Student: How does a binder grip a site where small hydrophobic patches lie among charged side chains? The target is a class II flagellar assembly regulator from Rhizobiaceae, possibly one domain of it.

Target: MQGSVMQETGSAPERTGMDIVNELIVALVTASNDVETLERQDARRLIEAAIRQIGDLQAQQGVGDDGAATALERVASDLERLTPDALQRELRHGADILRRLQPTIDPEPVLPAHQPDGGDGGNY

Starting nanobody: EVQLVESGGGLVQAGGSLRLSCAASGFRLKYLSVYWYRQAPGKEREWVAAIDLLGVTQYADSVKGRFTISRDNSKNTVYLQMNSLKPEDTAVYYCNVMVFGLDGISEDYWGQGTQVTVSS

Predicted starting complex, target first:
């Protein structure tokens, strides 16, 4: 479609489900580089989000859980007891799983974000 | 416990400048994209600017060249520098993030807003 669709005047870029997954992947990697100062609540937020997105992507693609989400559920259960090195590995592992589950089709650019209204139809 | 607080609004003459702040507590903005929106009386809320967690910025055409969004992760704060203000910039300005909850479910958070009034 025309290149200007993502730059509609006055409209935020639409935020798609793939954009949320991309943002989560970057957040997991960024957090993995900050494990010495990363608060446990932020780590939990990211790990739990990864578990949900993995499950959603697997269901969307019609594939069964190969144990990836279950392994991260155990990480979430033991989160307060993980060493920084272990936490780093698990955050990166979550990002890697999500990256492999992403569709191979080019996603919509991130520029279209959700508007507070319901105008999604015109600003994809 | 999760909060966004906008500040820095006020009354300014056309052509003037203001800097808005969006300070977060209860979570780190470092891992999130942050959006500024505004709503003028009787109008729908409209997007103004965004900055992603890598620092990449985007702007609505109506503010390009006049507004600058930035982040200071050490202060857990995002800023909107507003220059060359026009009366049509008068609105309540809101910052917005999508925060992953402790259960992993995404939730949109909005601040209470800060009023910007530009007199002609």

Tutor: It has to cover those patches while leaving each charge a partner or access to water. The structures and effects we discuss are predictions, with no binding measurements behind them. Numbering is sequential along each chain, without an antibody scheme. Each design is built on and compared with the baseline, the best so far.

Student: Binder D108, in CDR3, grazes target R15. What does D108N do?

Tutor: Predicted binding is essentially unchanged, so D108 stays. Asparagine hydrogen-bonds to R15, which suggests that a neutral polar partner can stand in for the charge.

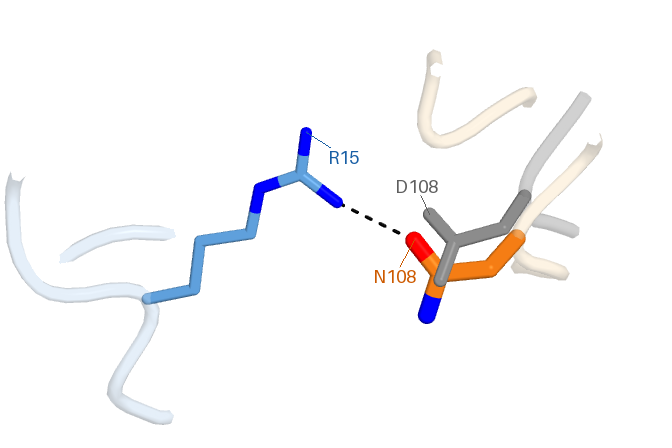
D108N beside target R15, with the old side chain gray, the new one orange and target residues blue. In every panel, a dashed line is a polar contact in that particular model; a bond that most other predictions lack is treated as absent in the text.

Student: And D52A? This CDR2 aspartate has no consistent target contact.

Tutor: Computed binding goes down. Alanine makes no steady contact either, but the pose shifts: target E23 loses its hydrogen bond to the binder's S33 backbone and gains one to Y35. The aspartate may support the binder's loop shape.

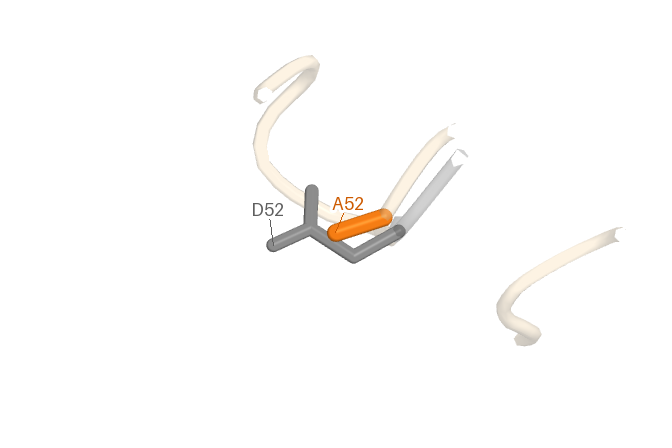
D52A, with no target residue close enough to draw.

Student: G101 in CDR3 only brushes target R45. What about G101W?

Tutor: Predicted binding is greatly reduced, and no reliable pose emerges. The loop probably lacks room for tryptophan, or needs glycine's backbone freedom.

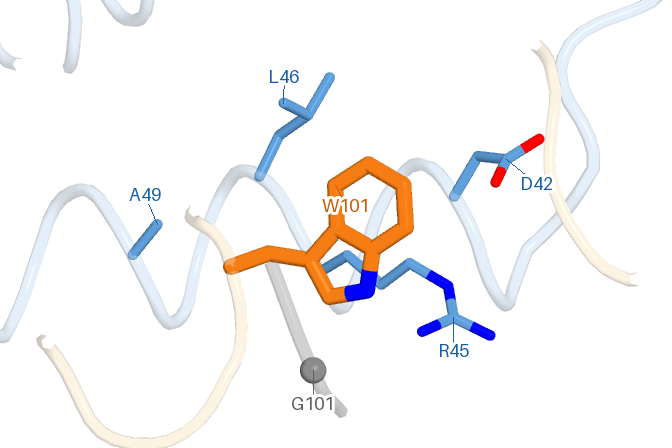
G101W laid onto the earlier pose, near target D42, R45, L46 and A49.

Student: Its neighbor L102 rests against target Q41, R44 and R45. How does L102S fare?

Tutor: The modelled interaction gets weaker. Serine merely grazes target E48, the pose moves, and binder G26 and R28 lose their contacts with target R45 and D42. Serine seems too short to brace the loop against this helix.

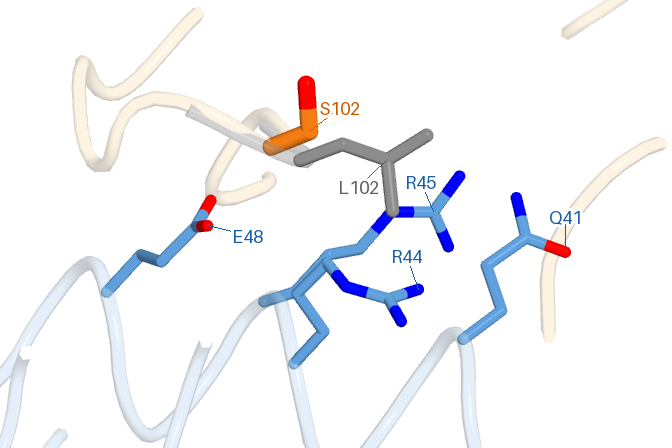
L102S with target Q41, R44, R45 and E48.

Student: G104, also in CDR3, lightly touches target E48, A49 and R52. What happens with G104E?

Tutor: Computed binding drops. Glutamate only skims R52, forming no salt bridge. Binder S33 and F100 lose backbone hydrogen bonds, and F100 trades target I20 for E23, so the side chain may disturb how the loop sits.

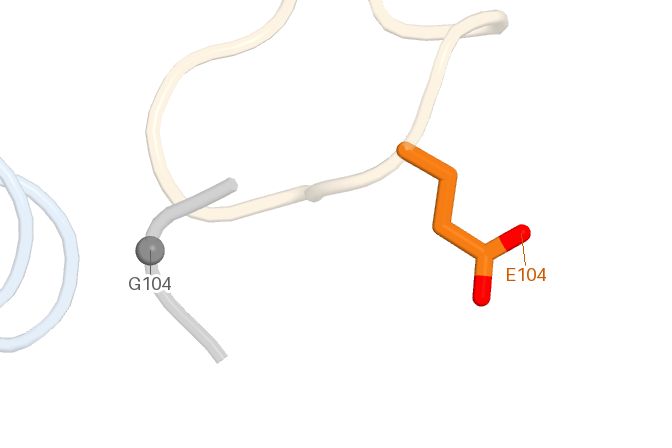
G104E, with the old binder laid onto the new pose and no target residue near enough to draw.

Student: And a nonpolar replacement for that glycine, G104L?

Tutor: Predicted binding is reduced here too. Leucine finds no steady partner, the pose shifts, the same backbone bonds disappear, and binder M98 leaves target I20. Together, these mutations point to bulk or backbone geometry more than charge.

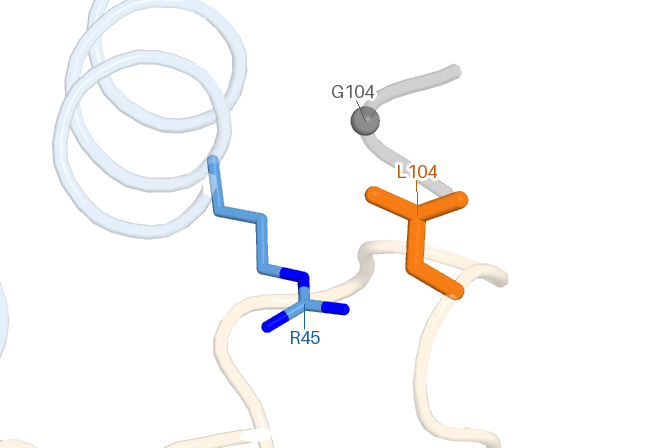
G104L near target R45, with the old binder laid onto the new pose.

Student: Binder I105 lies against target R52. What does I105Y give?

Tutor: The modelled interaction stays about as strong. Tyrosine keeps that packing and adds a hydrogen bond to R52 in a shifted pose. At an exposed arginine, such a bond may simply replace one to water.

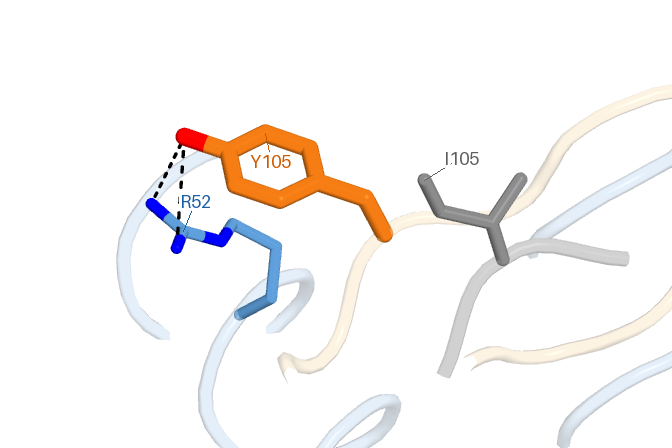
I105Y beside target R52.

Student: In CDR1, the G26 backbone hydrogen-bonds to target R45. What about G26R?

Tutor: Computed binding goes down, leaving the starting design as the baseline. Arginine hardly touches R45, and binder R28 loses its packing on target D42. Charge repulsion or lost flexibility could be responsible.

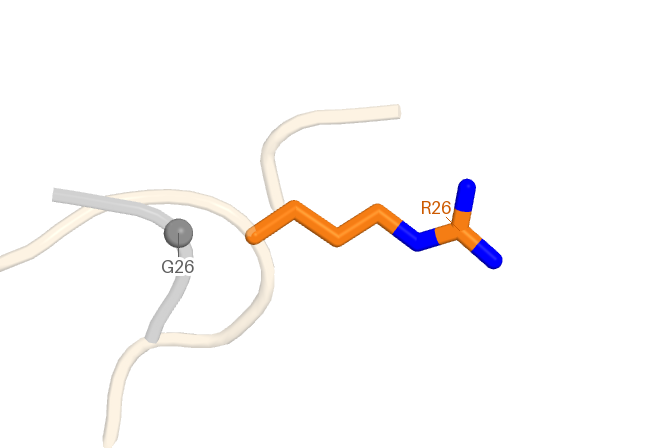
G26R, with no target residue within drawing range.

Student: Binder K30 forms a salt bridge with target D34. How does K30R compare?

Tutor: Predicted binding is improved, and this becomes the baseline. Arginine keeps the bridge and also packs against D34, probably because its flat guanidinium group offers more surface.

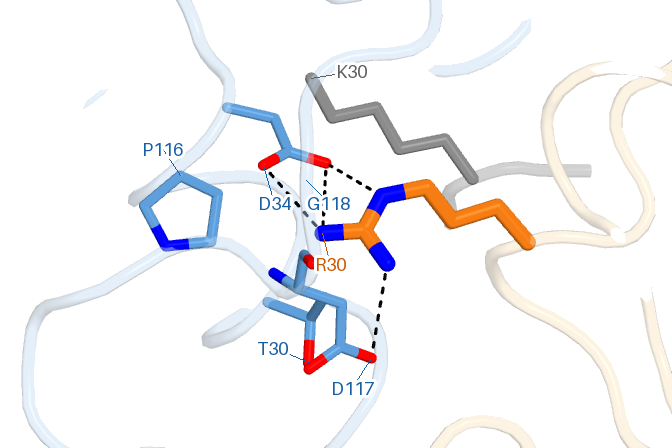
K30R with target T30, D34 and P116 to G118.

Student: F100 in CDR3 contacts target I20, L24, R45 and A49, with a backbone hydrogen bond to R45. What does F100Y do?

Tutor: The modelled interaction gets stronger, so the mutation is carried forward. The pose shifts, the ring exchanges I20 for target L46, and the binder's G104 backbone gains a hydrogen bond to target R52. That resettling may explain the gain, since the hydroxyl shows no bond of its own.

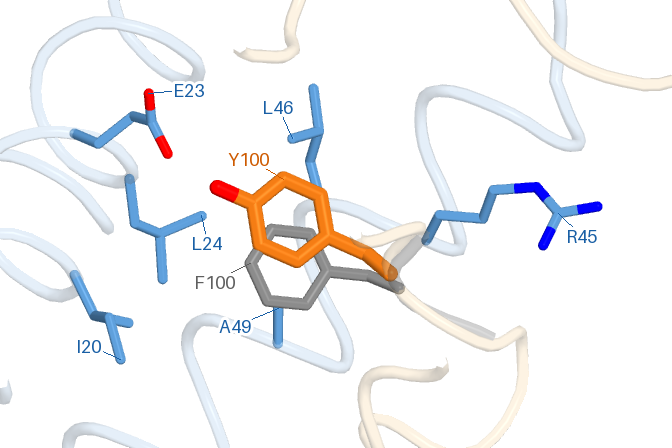
F100Y among target I20, E23, L24, R45, L46 and A49.

Student: L32 in CDR1 makes no steady target contact. And L32Y?

Tutor: Computed binding goes up, and Y32 joins the baseline. It only grazes target R45, so the contacts don't really explain the gain.

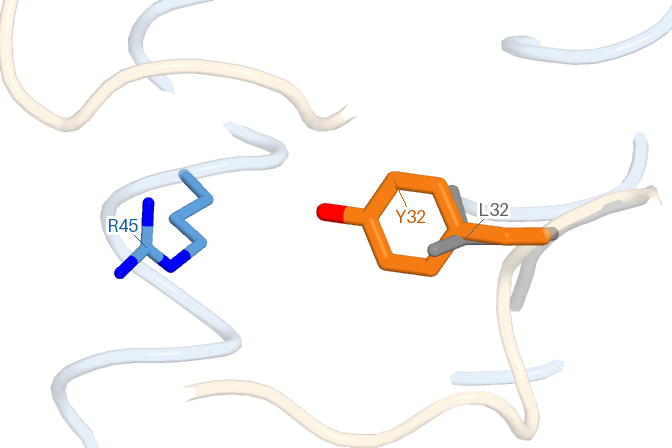
L32Y beside target R45.

Student: Binder L102 still sits against target Q41, R44 and R45. What about L102Q?

Tutor: Predicted binding holds about level, so leucine stays. Glutamine packs against R44 and hydrogen-bonds to the Q41 backbone. Binder G26 gains a backbone bond to Q41 and R30 reaches target T30, while binder F27 leaves R45. These exchanges plausibly cancel.

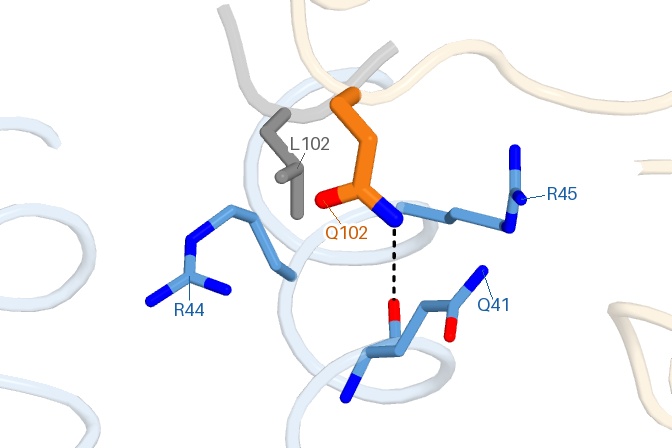
L102Q with target Q41, R44 and R45.

Student: Binder Y100 now touches target L24, R45, L46 and A49. What happens on reverting it with Y100F?

Tutor: There is little change in computed binding, and the baseline keeps Y100. Phenylalanine makes the same contacts, backbone bond included. The hydroxyl looks dispensable with Y32 present, so its earlier benefit may depend on context.

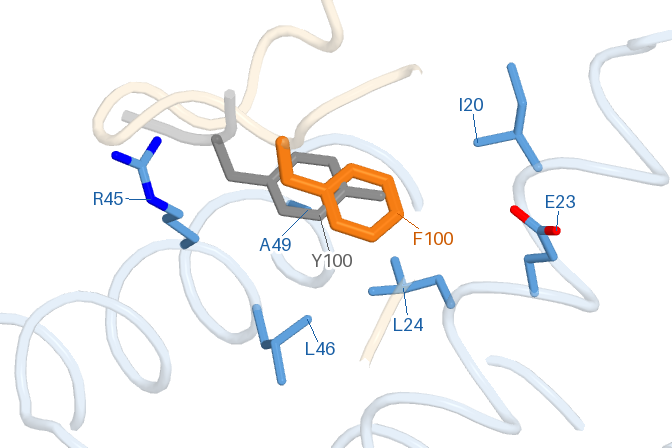
Y100F among target I20, E23, L24, R45, L46 and A49.

Student: Y31 in CDR1 covers target T30, A31, L38 and L46 and hydrogen-bonds to D34. How does Y31R fare?

Tutor: The modelled interaction gets far weaker, with no dependable pose. Although arginine could in principle pair with D34, it probably cannot replace the ring on this largely nonpolar patch.

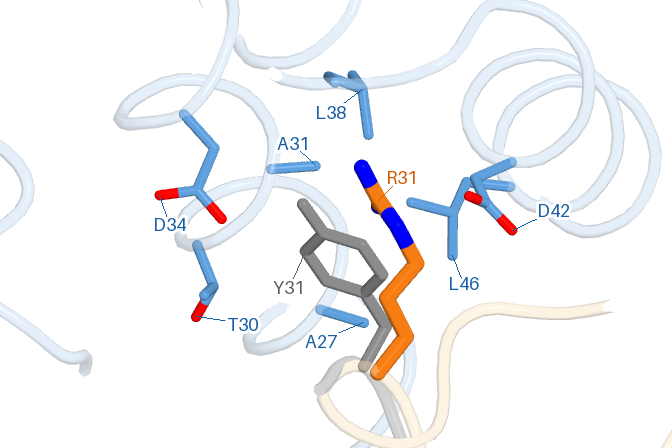
Y31R laid onto the earlier pose, near target residues including T30, A31, D34, L38 and L46.

Student: And L102Y, where the binder's leucine meets target Q41, R44 and R45?

Tutor: Predicted binding is roughly unchanged, so L102 remains. Tyrosine keeps those contacts and hydrogen-bonds to Q41. Given serine and glutamine, reaching the helix seems to matter more than polarity.

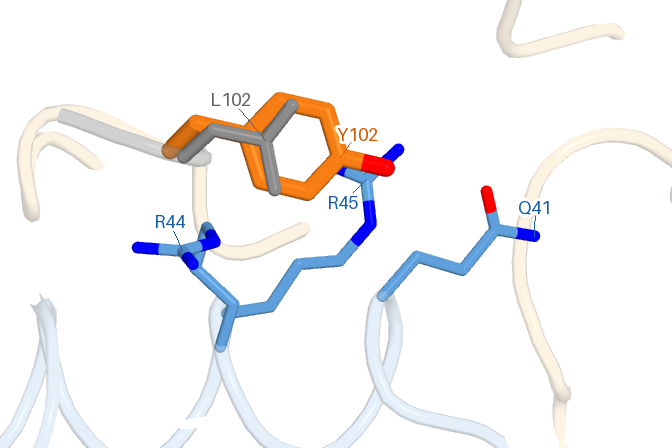
L102Y with target Q41, R44 and R45.

Student: Which design is best overall?

Tutor: K30R+L32Y+F100Y, with a confidently modelled interface and predicted binding much improved over the start.

Final nanobody: EVQLVESGGGLVQAGGSLRLSCAASGFRLRYYSVYWYRQAPGKEREWVAAIDLLGVTQYADSVKGRFTISRDNSKNTVYLQMNSLKPEDTAVYYCNVMVYGLDGISEDYWGQGTQVTVSS

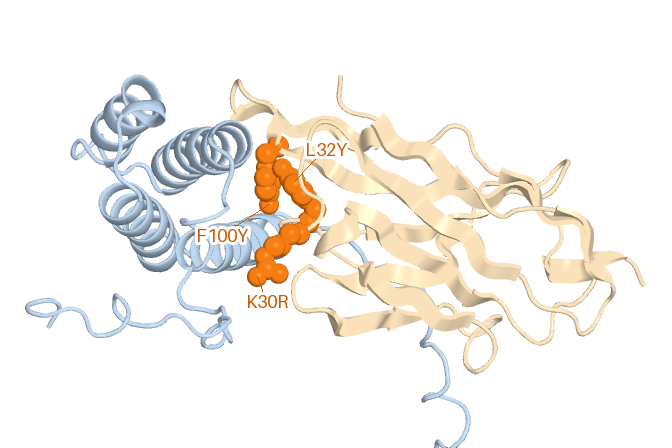
The final complex, with the target pale blue, the binder pale orange and the K30R+L32Y+F100Y side chains as orange spheres.

Student: So what does this target want from a binder?

Tutor: The predictions favor aromatic rings on its nonpolar patches: binder Y31 over target A31 and L38, and tyrosine or phenylalanine at binder position 100 against target L24, L46 and A49. In the binder, they also favor arginine at 30 to meet target D34, tyrosine at 32, and a side chain at 102 long enough to reach target Q41 and R44. Binder positions 105 and 108 tolerate tyrosine and asparagine respectively, though an added hydrogen bond alone promises no gain.

They argue against arginine at binder position 31, serine at 102, alanine at 52, and large side chains in place of glycines 26, 101 and 104, even where the original residue scarcely meets the target.